# Shaping a minibinder for an XRE-family regulator

The target is a DNA-binding transcriptional regulator from Anaerocolumna with an XRE-family helix-turn-helix domain, and its sequence here may cover only part of the protein.

Target: MENRVKHLRKVLNLSQKDFGDVLGLRPNTISSIETGKNTLTEQNIKMICGAFQINENWLRNGTGEMYRKPPEIDELTRVVNEIVKSEDVFAKRFLIAYWNLSKENRTVISDFIDKLANNK

Starting minibinder, 88 residues: MKKYRIILQIEISKVDEDVEKLLKEENIRILEKGEKKSKISKIIDIEEDDEEELYFKILKRGMKVVKKLREKGAKILEVYVNIVKLEN

The predicted pose of the binder on its target:
Amino acid sequence: MENRVKHLRKVLNLSQKDFGDVLGLRPNTISSIETGKNTLTEQNIKMICGAFQINENWLRNGTGEMYRKPPEIDELTRVVNEIVKSEDVFAKRFLIAYWNLSKENRTVISDFIDKLANNK
Amino acid sequence: MKKYRIILQIEISKVDEDVEKLLKEENIRILEKGEKKSKISKIIDIEEDDEEELYFKILKRGMKVVKKLREKGAKILEVYVNIVKLEN
């Protein structure tokens, strides 16, 4: 388990300080966990898995995939992943065009689209 | 400004010489290199106070990376985005 904590930190390219900052832990606590001097608590495991979207079974036992699959992550992150992955050129152009509008003009467009969606 | 580290992790179908050159040019790390798929990671640091602007910047940067990979012949199998808020 200790090796997988260090592997995760290295994969994320985080120093022990930055990794600890995300978890609310001091760098020396991270170092002690990675070397096996401190036992990983249930709270530590849940914090690590929640903060970095990691499967508990992978962290605990080294089984399965490292990262949570889409149903286990929050909806906004899932949508971001799908849009980044998407090959839908029109959807991407629409998003870019929409975002290039001023905040005021974006509201005008979103209100119009809401009216269309509600108009039977 | 609030600082964020975006960890863009991508699974791709192949890593040939053209793809490897792109990965080096774009400072993209190879996490695992396999016969059927490889896992790669790019770190993107963003400073932004507005949450909507943050997500738009993440999307714009992520789509640009995926587009470059596809232009080099890589097939995109999965994308995972982790957003880490850094302390000031």

The site spans two regions of the target. One includes Val11 to Leu14, Phe52, Gln53 and the loop from Glu65 to Pro70. The other is largely helical, with Val80, Ile83, Val84, Lys92 and Trp99. All structures and binding effects here are inferred by computation, not observed in experiments.

Each step mutates the current lead, meaning the best binder so far. That is initially the starting design, which has no reliable modelled position on the target.

## Helix 2 and the strands

Step 1. What do Lys37Ala, Glu52Gln, Ile76Glu and Asn82Tyr do to the strength of the complex?

Prediction: They weaken it. Neither version docks convincingly, so contacts cannot explain the difference. The starting design stays.

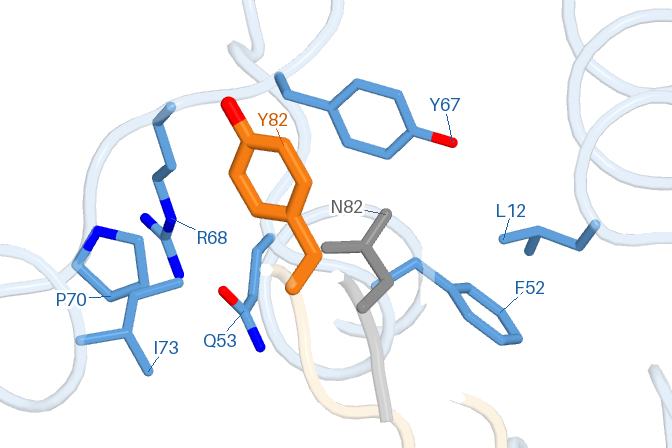
Binder mutation Asn82Tyr, with the old side chain gray, the new one orange, and target residues including Phe52, Gln53 and Tyr67 blue. Only one of the repeated predictions is pictured each time, with dashes for its possible hydrogen bonds; a bond that most other predictions lack is treated as absent in the text.

Step 2. Does a variant with Gln9Arg, Met63Ile, Lys67Asp and Glu87Lys outperform the current lead?

Prediction: It does, and all four carry forward. The binder now has a defined pose. On helix 2, Ile63 rests against target Lys92 and Asp67 forms a salt bridge with it. Arg9 meets target Tyr67, and Lys87 meets target Asp21. Both charge reversals plausibly suit their neighbours, though no mutation is tested alone.

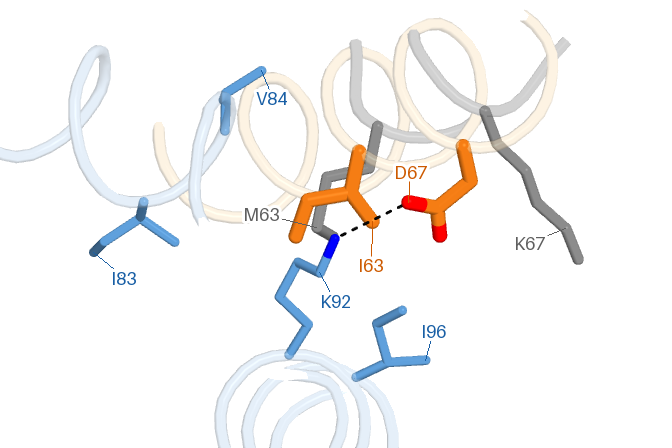
Met63Ile and Lys67Asp with target Ile83, Val84, Lys92 and Ile96.

Step 3. Would Glu53Gln, Phe56Tyr, Gly62Asp and Asp67Met hurt how the binder sticks?

Prediction: Yes, and its placement becomes uncertain. The set removes the charges behind two salt bridges, Glu53 to target Arg106 and Asp67 to target Lys92. It also puts an acid near the target's nonpolar Val84. Any of these could contribute.

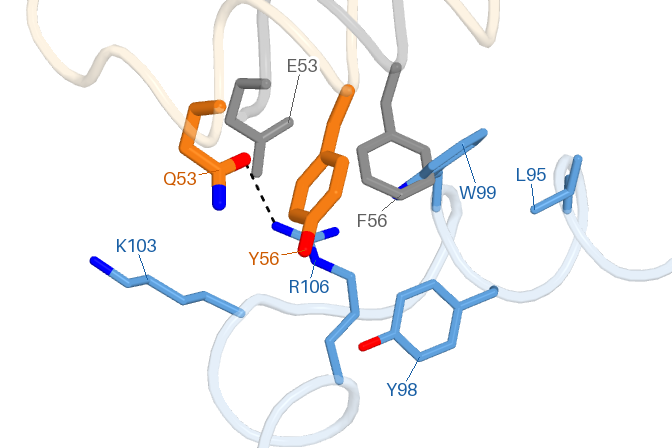
Phe56Tyr and Glu53Gln with target Trp99, Lys103 and Arg106.

Step 4. How do Arg5Trp, Phe56Val and Arg70Asn affect the complex?

Prediction: They weaken it, leaving no dependable pose. In the current lead, Arg5 hydrogen-bonds to the target backbone at Leu12 and Asn13, Arg70 does so at Lys85 and Ser86, and Phe56 lies against target Trp99. The replacements may lack the shape or reach for these jobs.

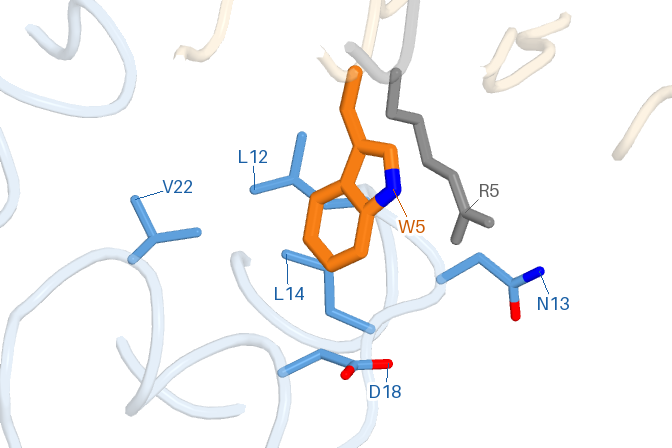
Arg5Trp with target Leu12, Asn13 and Leu14.

Step 5. Does the Glu52Tyr, Leu59Met and Val66Ile variant bind better than the current lead?

Prediction: No, it is on par and is not kept. Met59 retains leucine's contacts with target Val80 and Ile83 and adds Leu95, while Ile66 sits more fully against target Val84. Tyr52, however, loses contact with target Trp99. Gains and losses may cancel.

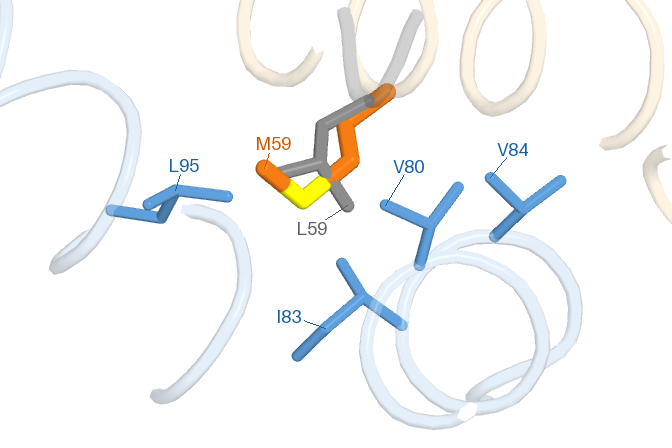
Leu59Met with target Val80, Ile83, Val84 and Leu95.

## The sheet and the target's loops

Step 6. Would Asn82Gln hurt binding?

Prediction: No, it should help, and it joins the current lead. On strand 4, Asn82 hydrogen-bonds to the target's Phe52 backbone and Gln53, and touches its Tyr67. Glutamine, one carbon longer, keeps only the backbone bond. Its reach may allow better geometry, but the contacts do not explain the gain.

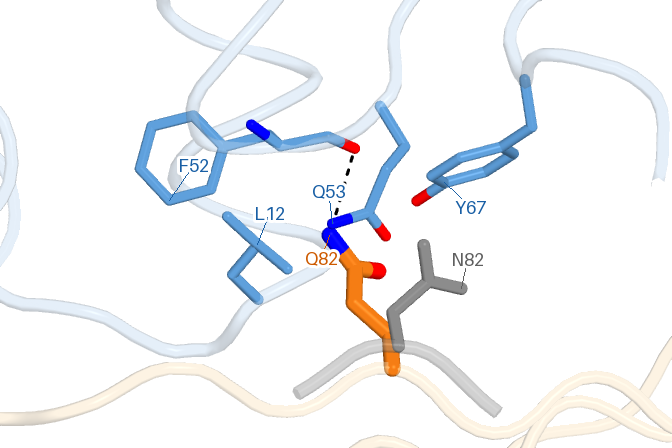
Asn82Gln with target Phe52, Gln53 and Tyr67.

Step 7. What do Arg29Glu, Lys39Thr and Glu53Asp do to binding strength?

Prediction: They reduce it. Two salt bridges disappear, Lys39 to target Glu65 and Glu53 to target Arg106, and position 29 loses a glancing contact with target Lys10. New packing elsewhere, against target Val11 and Val84, apparently cannot compensate.

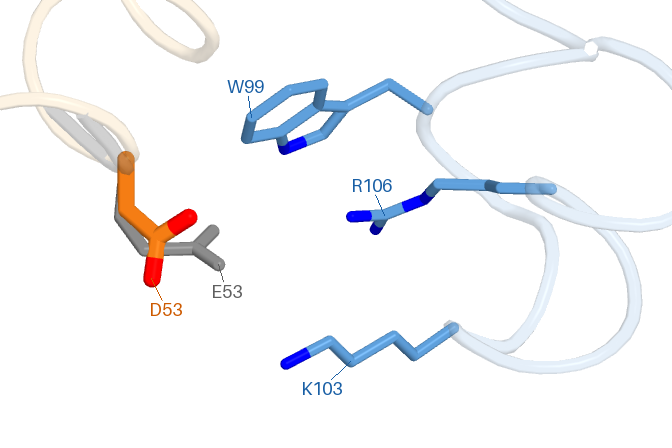
Glu53Asp with target Trp99, Lys103 and Arg106.

Step 8. Is it fair to say that Arg5Lys outperforms the current lead?

Prediction: No, it underperforms. On strand 1, lysine makes the same contacts as arginine, bonding to the target's Asn13 backbone and leaning on its Leu14. Other binder residues even gain contacts, so the cause is unclear.

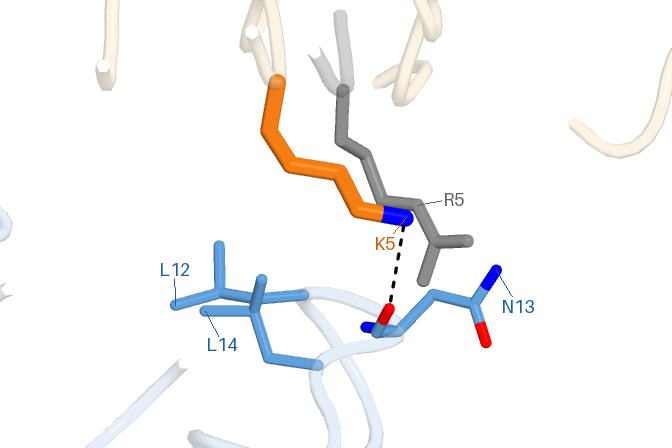
Arg5Lys with target Leu12, Asn13 and Leu14.

Step 9. Would Lys39Thr alone loosen the binder's hold?

Prediction: Yes. Short, neutral threonine cannot replace the salt bridge from strand 3 to target Glu65, and binder Arg5 also slips off target Leu14. This single mutation suggests that the charge pair matters, and that its loss contributes to the result of step 7.

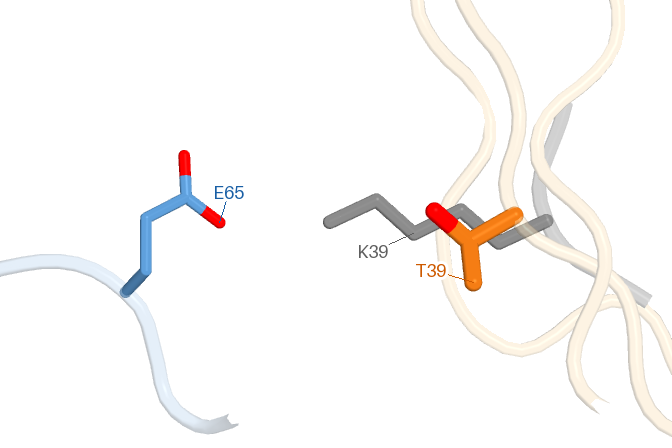
Lys39Thr with target Glu65.

Step 10. What happens to the complex with Arg5Lys, Ser41Ile, Glu53Asn and Val84Ile?

Prediction: It strengthens, and all four are kept. Ser41 has no lasting contact, whereas Ile41 reaches target Val11 and Tyr67. Asn53 trades the salt bridge with target Arg106 for a hydrogen bond to target Trp99. Lys5 keeps its partners, and Ile84 stays against target Phe52. Since Arg5Lys alone is unfavorable, the benefit probably comes from the others, perhaps through the added hydrophobic packing.

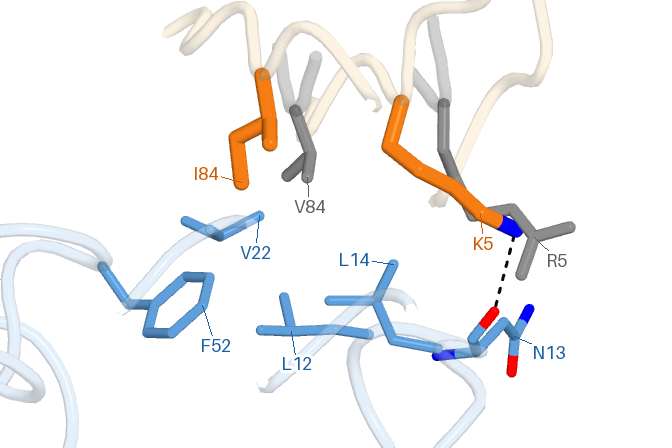
Arg5Lys and Val84Ile with target Asn13, Leu14, Val22 and Phe52.

## Strand 4 and the hydrophobic face of helix 2

Step 11. Does a variant with Lys5Met, Phe56Met, Tyr80Phe and Gln82Lys beat the current lead?

Prediction: No, it falls far behind and cannot be placed reliably. Methionine cannot make Lys5's hydrogen bond to the target's Asn13 backbone, and lysine may not reproduce Gln82's bond, now to the target's Ala51 backbone. The changes facing target Trp99 and Pro70 make blame harder to assign.

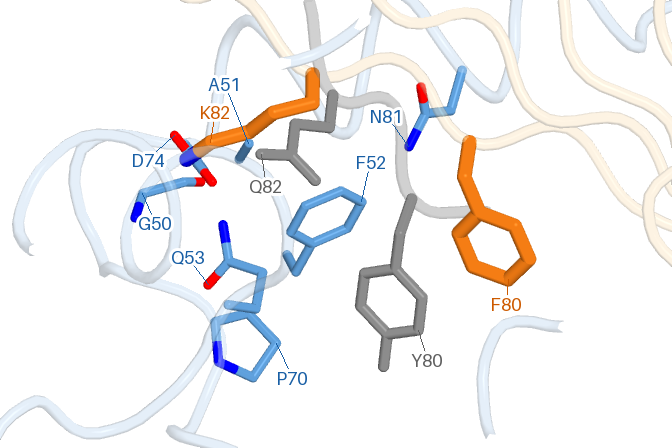
Tyr80Phe and Gln82Lys with target Ala51, Gln53 and Pro70.

Step 12. Would Leu59Glu, Tyr80Val, Gln82Phe and Leu86Asp hurt binding?

Prediction: Yes, severely, and no clear pose remains. Leu59 lies against target Val80 and Ile83, where burying a charge is probably costly. Leu86 touches target Asp18, which could repel an aspartate. The set also removes the ring resting on target Pro70 and the hydrogen-bonding amide of binder Gln82.

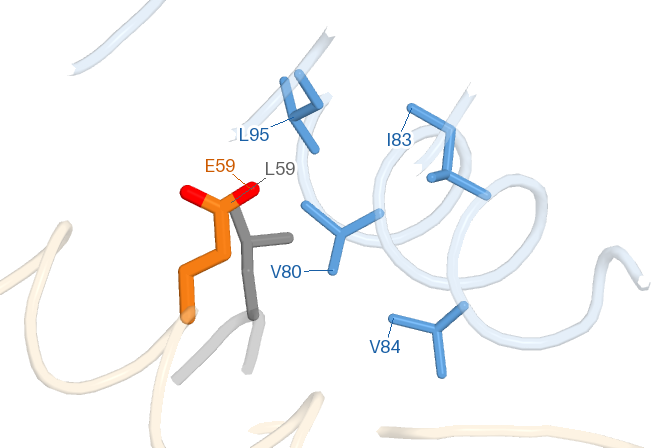
Leu59Glu with target Val80, Ile83, Val84 and Leu95.

Step 13. How do Lys5Arg, Glu52Leu, Asn53Asp and Leu59Ala change the strength of the complex?

Prediction: They lower it. Arg5 keeps the backbone bond to target Asn13, but Leu52 loses contact with target Trp99, and Asp53 touches that ring without hydrogen-bonding to it. Ala59 only grazes the patch that leucine covers. These losses come together, so none can be singled out.

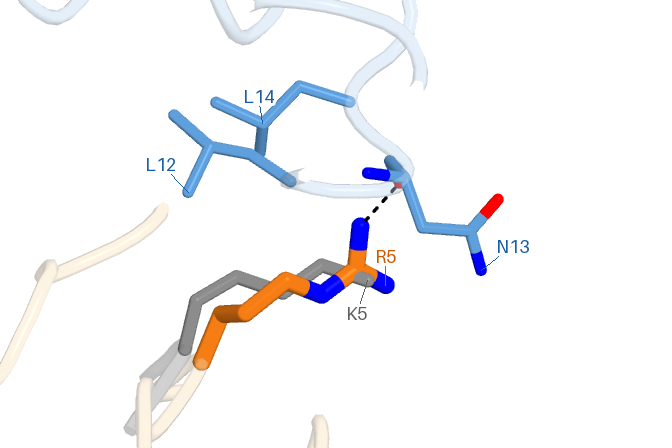
Lys5Arg with target Leu12, Asn13 and Leu14.

Step 14. Is the Phe56Leu, Leu59Ile, Gln82Asn and Lys87Glu variant a better binder than the current lead?

Prediction: No, it is far worse. Leu56 still reaches target Trp99 and Asn82 adds a hydrogen bond to target Gln53, but Ile59 loses target Val80. Glu87 puts an acid against target Asp21, and Lys5 loses its backbone bond. Repulsion and poorer fit may combine.

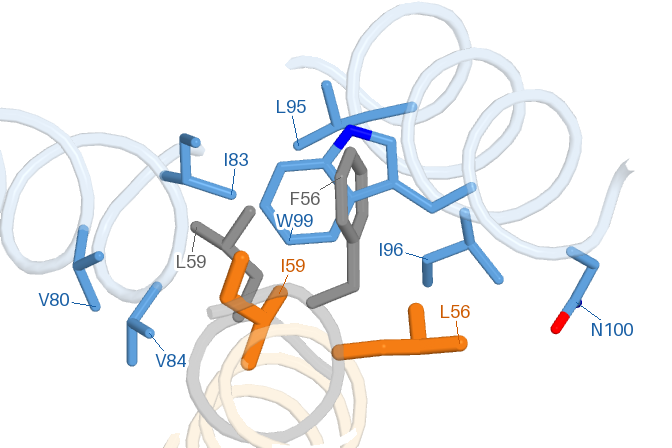
Leu59Ile and Phe56Leu with target Val80, Ile83, Ile96 and Trp99.

## Around target Trp99, Tyr67 and Val11

Step 15. Would Phe56Met alone hurt how the binder sticks?

Prediction: No, it likely has no real effect, and Phe56 stays. Methionine preserves the contact with target Trp99 and also reaches target Leu95, so an aromatic ring seems dispensable here. That points toward the other mutations in step 11.

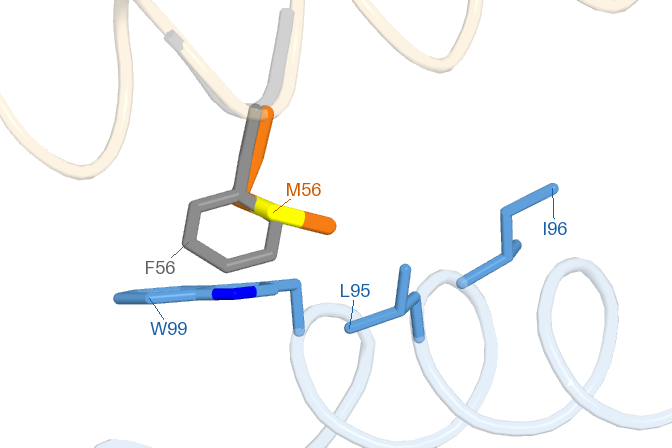
Phe56Met with target Leu95, Ile96 and Trp99.

Step 16. What do Arg9Phe, Glu52Lys and Phe56Leu do to the complex?

Prediction: They weaken it greatly. Phe9 still touches target Tyr67 but cannot make arginine's hydrogen bond to target Gln53. Lys52 brings a like charge near target Arg106. Leu56 shifts from target Trp99 to Ile96, and binder Asn53 loses its bond to that tryptophan. Both Leu56 variants fare badly, though neither isolates it.

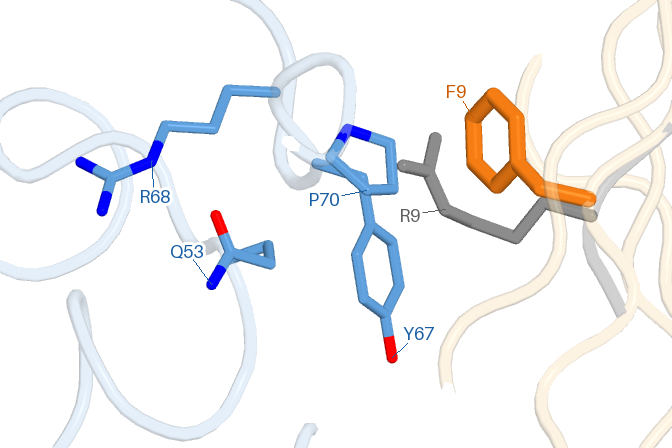
Arg9Phe with target Gln53, Tyr67, Arg68 and Pro70.

Step 17. Does a variant with Ile7Ala, Arg29Glu and Glu32His outperform the current lead?

Prediction: Yes, and all three carry forward. His32 removes a negative charge near target Glu65, and binder Lys39 now nestles against that glutamate. Binder Val79 gains a backbone hydrogen bond to target Asn81. Ala7 and Glu29 make lighter contact than their predecessors with target Leu12 and Val11, respectively, so relief of repulsion is a plausible, unproven explanation.

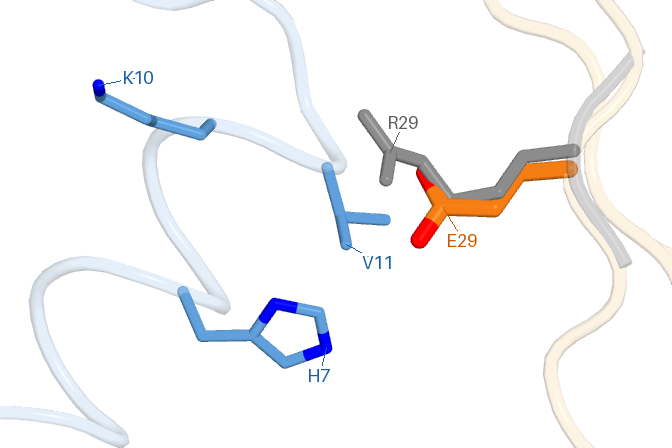
Arg29Glu with target His7, Lys10 and Val11.

Step 18. Would Asn53Asp, Phe56Met and Leu59Ala hurt binding?

Prediction: No, there is likely little change, and the current lead stays. Asp53 swaps the hydrogen bond to target Trp99 for salt bridges with target Lys103 and Arg106, while Met56 stays on the tryptophan. The new charge pairs, absent in step 13, may offset Ala59's much thinner packing.

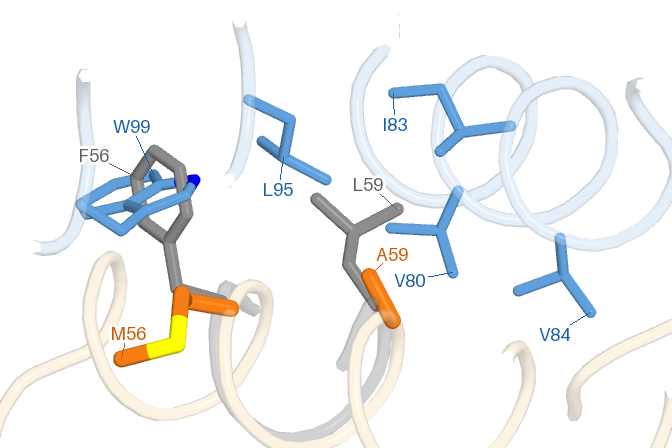
Phe56Met and Leu59Ala with target Val80, Ile83, Leu95 and Trp99.

## The whole interface

The best design overall comes from step 17 and accumulates the mutations of steps 2, 6, 10 and 17. It has a confidently modelled interface and is predicted to bind far better than the start.

Final sequence: MKKYKIALRIEISKVDEDVEKLLKEENIEILHKGEKKSKIIKIIDIEEDDEENLYFKILKRGIKVVDKLREKGAKILEVYVQIIKLKN

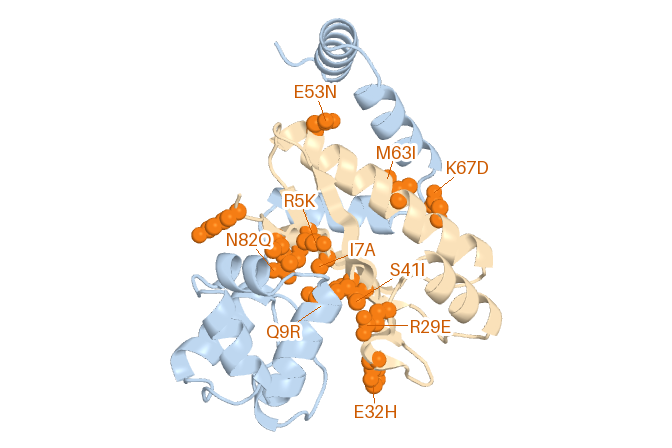
The final complex, with the target pale blue, the binder pale orange and side chains that differ from the start as orange spheres.

On the binder's sheet, the predictions favor long hydrogen-bond donors beside hydrophobic packing. Lys5 bonds to the target's Asn13 backbone, although arginine does better in the only direct comparison. Arg9 engages target Gln53 and Tyr67, and glutamine beats asparagine at position 82. Ile41 and Ile84 cover target Val11, Tyr67 and Phe52, while Val79 and Val81 make backbone hydrogen bonds to target Asn81. Near target Glu65, the predictions favor keeping positive Lys39 and perhaps avoiding an acid at position 32.

On helix 2, they favor phenylalanine or methionine at 56 against target Trp99, with a polar partner at 53. Leucine at 59 suits target Val80 and Ile83, though methionine and alanine are tolerated in some combinations. Ile63 and Asp67 give target Lys92 packing and an opposite charge, and Arg70 reaches the nearby target backbone.

The predictions generally disfavor sets that put charge on the target's hydrophobic patch, remove hydrogen bonds to its backbone, or place like charges beside its Asp18, Asp21 or Arg106. Most of that evidence comes from combined mutations, so it supports these patterns more firmly than any single substitution.